Client: How can a small helical binder cover a stretch of exposed beta strands, where aromatic and aliphatic side chains lie among polar groups that need partners once water is displaced? The target is an 8-oxo-dGTP diphosphatase from Alphaproteobacteria.

Target sequence: MFELMRTTKPKRRKSVFVSVLALQGSQEKILLSKRLKGKTFYSFWEFPGGKIENGETAKSALRREVYEELNIRIENTSLIPVAYSSYDHKEARLFIILYFCDRFKGQPKSCEGQKIQWIHLMKIKNLLMPPANKVLTNALENFLILKKPSTRR

Starting minibinder: SLERARRILEASGESGAAERAEFARRLPPSREGNLRRIEEVLREIERRLAREFGPERISPEIRELIREFLEIERRGMVAFLDALAER

Backbone model:
Amino acid sequence: MFELMRTTKPKRRKSVFVSVLALQGSQEKILLSKRLKGKTFYSFWEFPGGKIENGETAKSALRREVYEELNIRIENTSLIPVAYSSYDHKEARLFIILYFCDRFKGQPKSCEGQKIQWIHLMKIKNLLMPPANKVLTNALENFLILKKPSTRR
Amino acid sequence: SLERARRILEASGESGAAERAEFARRLPPSREGNLRRIEEVLREIERRLAREFGPERISPEIRELIREFLEIERRGMVAFLDALAER
């Protein structure tokens, strides 16, 4: 009886929310991380961040995750929303929001065994990344072009 | 330019792509009309996101997240209008 009820319900009922960061350093390089062997998607590049837990805003989750992963501190007022994307993964629908930030305290370091690297924006689109990150990378590039000084907007 | 404007609309990702494409297809002749149209499109996006998130009651934190998504969409559509006017 319970098995029948399970099979008649839509499989994608749960939403999962993820917050990730495009941290810009000197010379317009963006900090990315790469999973090492022994992890799912090892060798893939990704933006730092993670799941938004119950009771957290997207920005508070991001600040917690980047502190845990990179030992840096960032302020909500320095976070600019850039893009979002959604996709299905297993039995969940994931929503990812990308923030941009160019101000932080501390020096980024790998706190969880990941490789981290400052990568110039023009090189990022050639990296092996999960599909959702590629969409976010395209949006980041456009955001940074529009952010540069110009005579019009 | 038309090419720059197209790039701006496409860069916002797939989640709002259908609504953005519909916005771009039917532009009123005035900037005021276009801005009003953007608000209508944002309400459509908001309704769709609320349905996709599932529960009838959306937490304040998730409601704030929806507002962040809408701000991203608004900025993209405004930038699209500005790029068209540059030609």

Consultant: This one lays its fourth helix across the target's F17, Y84, F95 and I97, with its first and third helices at the margins. All structures and outcomes here are computed rather than measured, reflecting how a prediction rates each variant's interface. Each design is compared with the parent sequence, the best one so far.

Client: What does E73T do in the fourth helix?

Consultant: It comes out far behind in the prediction. Glutamate lies against the target's Y84 and hydrogen-bonds to it, while threonine hardly reaches it, probably being too short. Binder E52 and E68 also lose their polar links to target R93 and Y99.

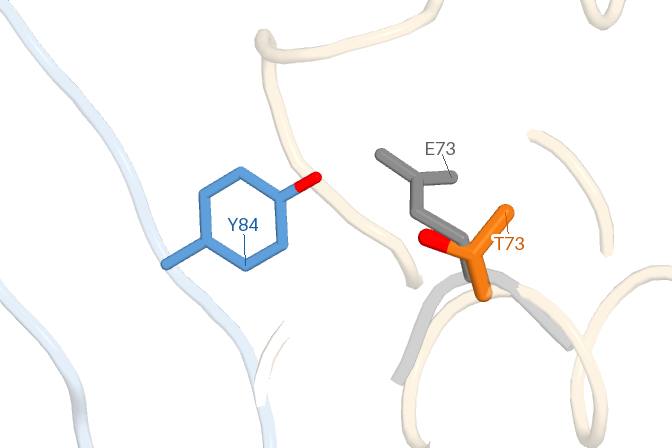
E73T beside target Y84, with the old side chain gray, the new one orange and target residues blue. In every panel, a dashed line is a polar contact in that particular model; the discussion ignores those that don't recur across predictions.

Client: And E52P, in the third helix?

Consultant: That design also falls far behind. Glutamate forms a salt bridge with target R93 and rests on F95, but the variant cannot be placed reliably. Proline lacks a backbone amide hydrogen and may disrupt the helix.

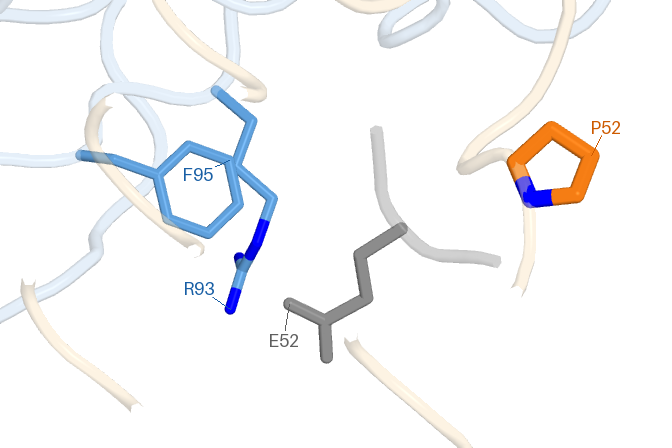
E52P laid onto the parent's pose, with target R93 and F95.

Client: What about E52A, with S12G in the first helix?

Consultant: The pair comes out level with the parent sequence. Alanine only grazes target S15, R93 and F95, and glycine, like serine, just brushes target Y84. The salt bridge seems dispensable, which suggests that proline's problem lies in the backbone.

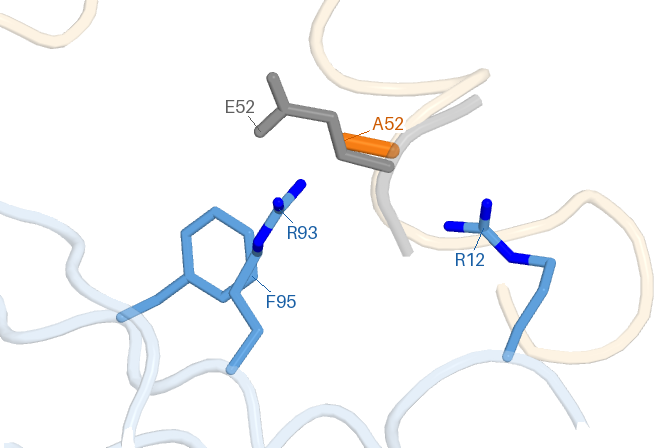
E52A with target R12, R93 and F95.

Client: How does E68D fare in the fourth helix?

Consultant: It comes out ahead in the prediction and joins the parent sequence. Aspartate keeps the hydrogen bond to target Y99 and settles against P81 and Y99 instead of I97. The shorter acid may fit more comfortably in this background.

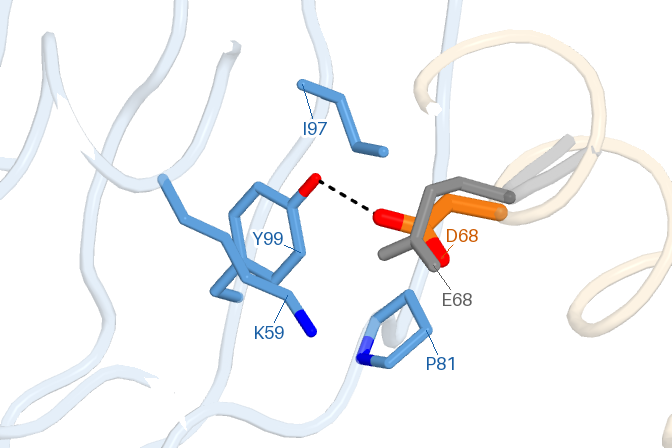
E68D with target K59, P81, I97 and Y99.

Client: And its neighbour, F69M?

Consultant: The prediction hardly moves. Phenylalanine touches target Y84, F95 and I97, whereas methionine keeps only Y84, and binder E52 loses its salt bridge. The ring appears optional, but the substitution is not kept.

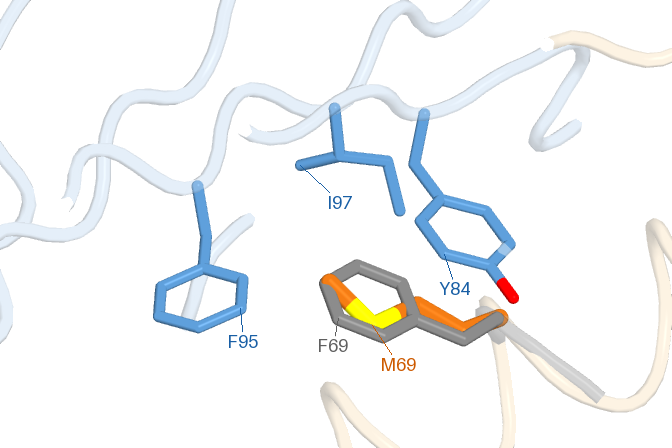
F69M with target Y84, F95 and I97.

Client: What happens with E61H and D68F, both in the fourth helix?

Consultant: This design lands far behind, with no dependable binding pose. In the parent sequence, E61 lies on the target's G55, E56 and T57 loop, and D68 bonds to target Y99. Phenylalanine cannot make that hydrogen bond, but either substitution could be responsible.

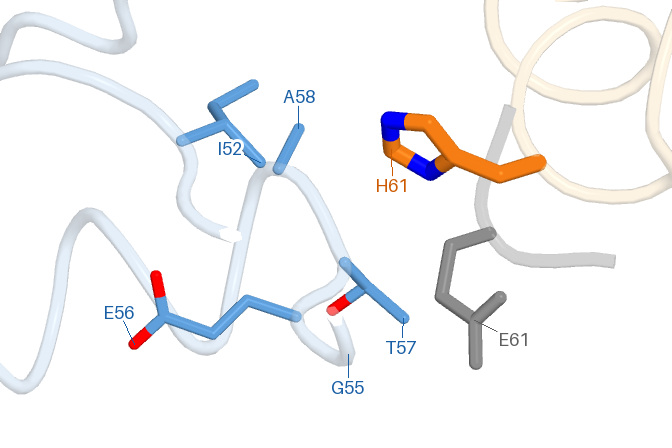
E61H with target I52, G55, E56, T57 and A58.

Client: And R57Q, in the loop before that helix?

Consultant: It ties with the parent sequence and is set aside. Arginine only skims target S15, and glutamine finds no lasting partner, as suits a peripheral position. Binder A11 also loses touch with target N142, at no evident cost.

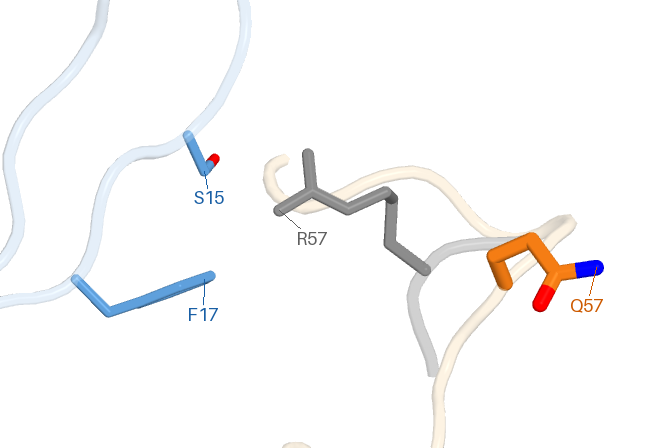
R57Q with target S15 and F17.

Client: What of I62V with I72L, back in the fourth helix?

Consultant: Together they come out far behind. Valine still meets target F17, but leucine keeps only target P81 and V82, losing isoleucine's contacts with A83, Y84 and I97. The binder shifts: its E14 reaches target V135, its D68 stops packing against P81 and Y99, and its E71 leaves P81. Isoleucine's branching at 72 probably matters, though the pair does not isolate it.

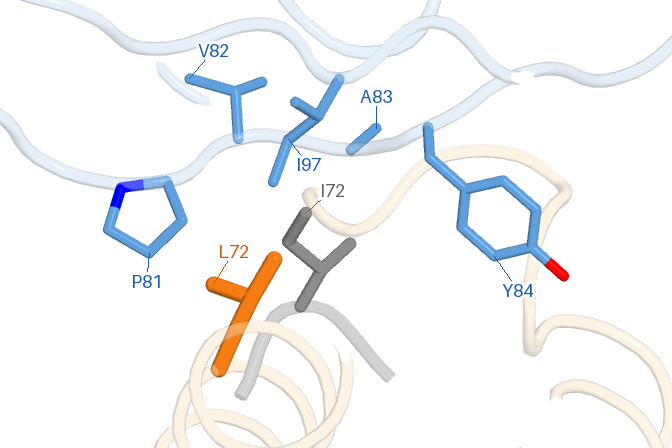
I72L with target P81, V82, A83, Y84 and I97.

Client: How about F69V with S15D, in the loop after the binder's first helix?

Consultant: This design moves ahead, and both substitutions enter the parent sequence. Serine merely rests on target Y84. Aspartate lies along target Y84, S85 and S86, hydrogen-bonding to the side chain and backbone of S86 while its own backbone bonds to Y84. Valine retains target Y84 and F95 but loses I97. Binder L65 gains target F95, and binder E52 loses its salt bridge. The new hydrogen bonds are a plausible cause, but neither substitution can be credited alone.

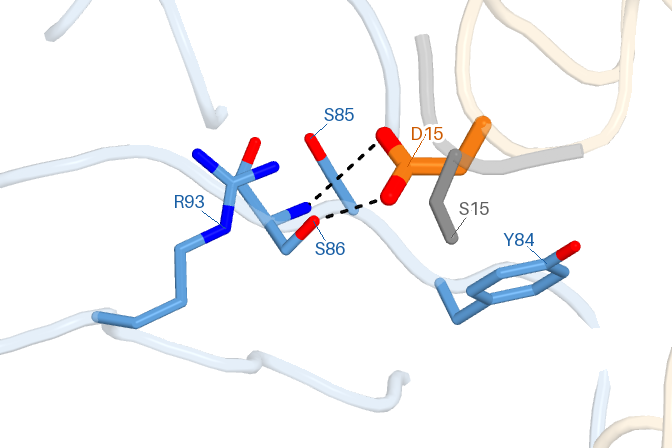
S15D with target Y84, S85, S86 and R93.

Client: What do E61M and D68Y give?

Consultant: They put the design far behind, and its placement is uncertain. The acids that meet the target's G55 to T57 loop and Y99 are again replaced together. A ring may be too bulky at 68, or glutamate may be needed at 61.

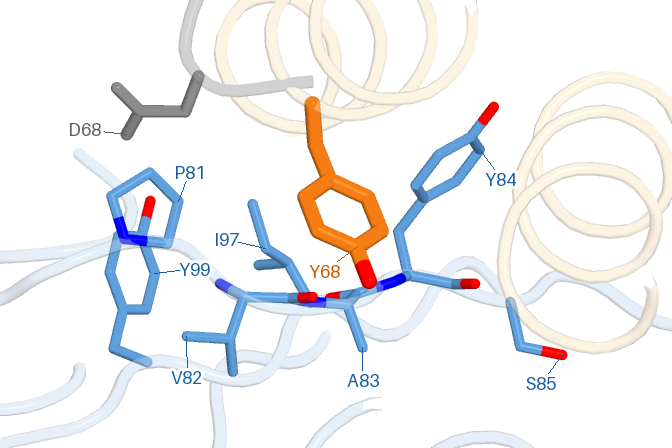
D68Y laid onto the parent's pose, with target P81 through S85, I97 and Y99.

Client: And E73L?

Consultant: It comes out behind. Leucine still leans on target Y84 but cannot hydrogen-bond to it, and binder D15 loses its bonds to target S86, although binder I8 gains target L146. Taken with threonine, this suggests that both reach and a polar tip matter here.

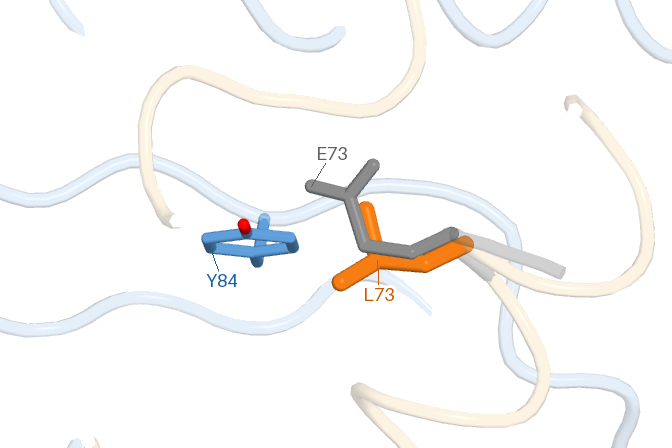
E73L beside target Y84.

Client: What does F53Y do in the third helix?

Consultant: It draws level and is not kept. Tyrosine preserves the contacts with target F17 and F95 and adds target S15, so either ring seems to serve.

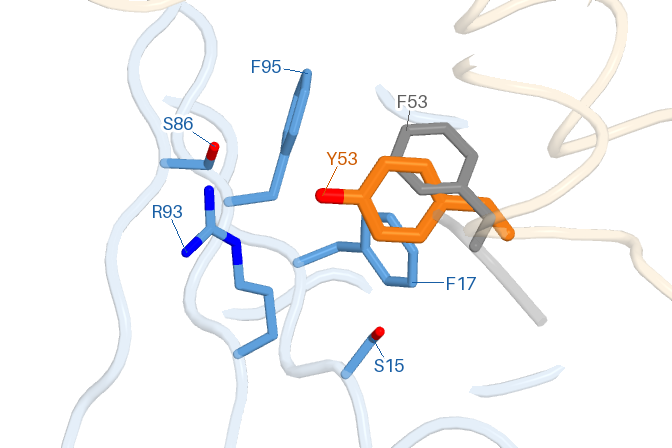
F53Y with target S15, F17, S86, R93 and F95.

Client: And E52D with D68E?

Consultant: Neither ahead nor behind, so the parent sequence stands. Position 52 stays at the fringe with either acid. Glutamate at 68 keeps target P81 and the Y99 hydrogen bond, and adds a salt bridge to target K59. Aspartate's earlier advantage may depend on the surrounding sequence, or E52D may mask it.

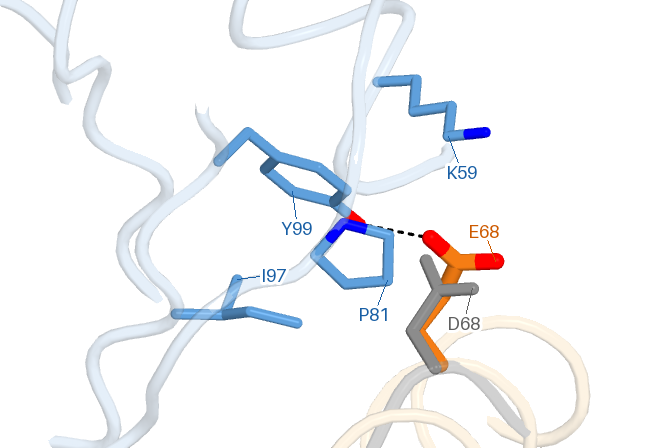
D68E with target K59, P81, I97 and Y99.

Client: How does E71Q fare in the fourth helix?

Consultant: The prediction is about the same, and glutamate stays. Acid and amide both sit against target P81, so the charge seems unimportant.

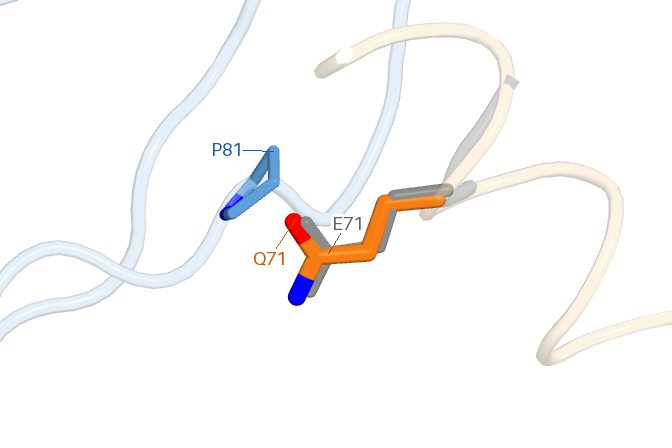
E71Q beside target P81.

Client: What about S12W?

Consultant: It also finishes even and is not carried forward. Serine scarcely meets target Y84, while tryptophan reaches N142 and L146 on a target helix. That extra contact brings no predicted gain.

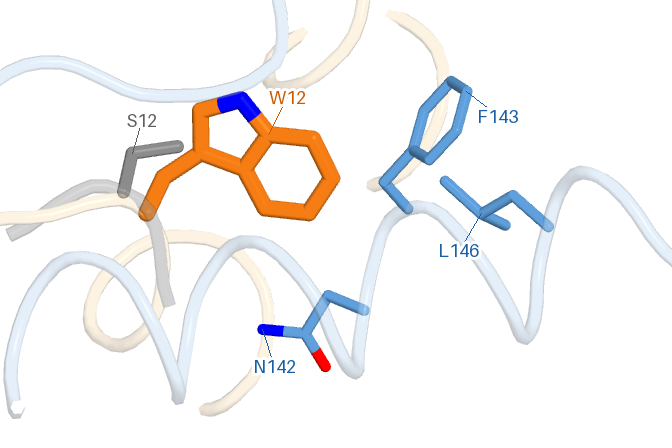
S12W with target N142, F143 and L146.

Client: And E71P with I72M?

Consultant: The design drops far behind, with no trustworthy pose. Both original residues touch target P81, and I72 also spans target V82, A83, Y84 and I97. Proline may distort the main binding helix, and methionine may fit poorly, but their effects cannot be separated.

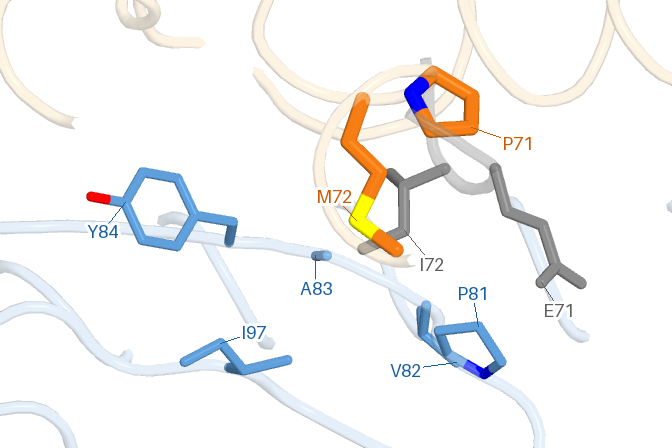
I72M and E71P with target P81, V82, A83, Y84 and I97.

Client: What does S12M do?

Consultant: It comes out ahead in the prediction and is kept. Methionine only brushes target Y84, as serine does, and lightly touches target V135. These contacts do not explain the gain.

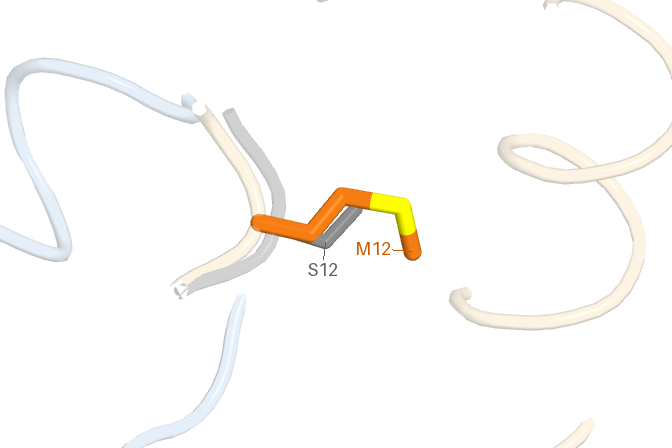
S12M, with no target residue close enough to be drawn.

Client: Which design is best overall?

Consultant: The one carrying S12M, S15D, E68D and F69V. It comes out far ahead of the start, with a confidently predicted interface.

Final sequence: SLERARRILEAMGEDGAAERAEFARRLPPSREGNLRRIEEVLREIERRLAREFGPERISPEIRELIRDVLEIERRGMVAFLDALAER

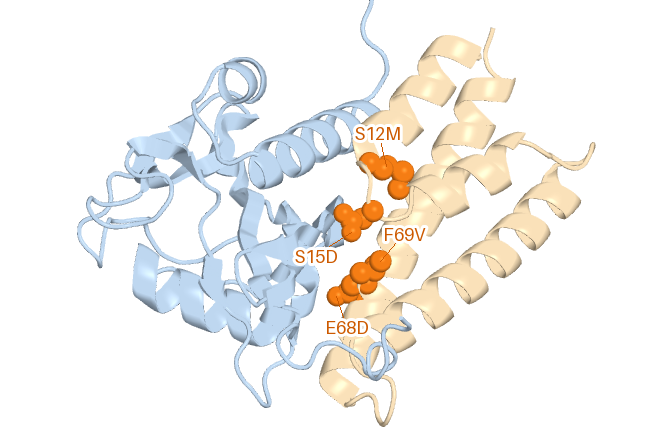
The final complex, with the target pale blue, the binder pale orange and side chains that differ from the start as orange spheres.

Client: So what does this target want from a binder?

Consultant: The predictions favor an unbroken helix with a hydrophobic face toward the strands. Binder I72 covers the target's P81 to Y84 stretch and I97, while binder F53, I62 and L65 between them cover target F17, F95 and I97. Position 53 accepts phenylalanine or tyrosine, and a modest hydrophobic side chain suffices at 69.

Around that face, they favor acids paired with target hydroxyl groups: glutamate at 73 for Y84, aspartate or perhaps glutamate at 68 for Y99, and aspartate at 15 for S86, a gain seen only alongside V69. Binder E61 and E64 rest on the target loop around T57, and binder R75 bonds to the backbone of target P81, though none is tested alone. Methionine is favored at 12 for unclear reasons, and the charges at 52, 57 and 71 appear optional.

The predictions disfavor threonine or leucine at 73 and proline in the contacting helices. They also disfavor an aromatic ring at 68 combined with loss of E61, and even the conservative pairing of I62V with I72L, which suggests that this surface selects for side-chain shape as well as hydrophobicity.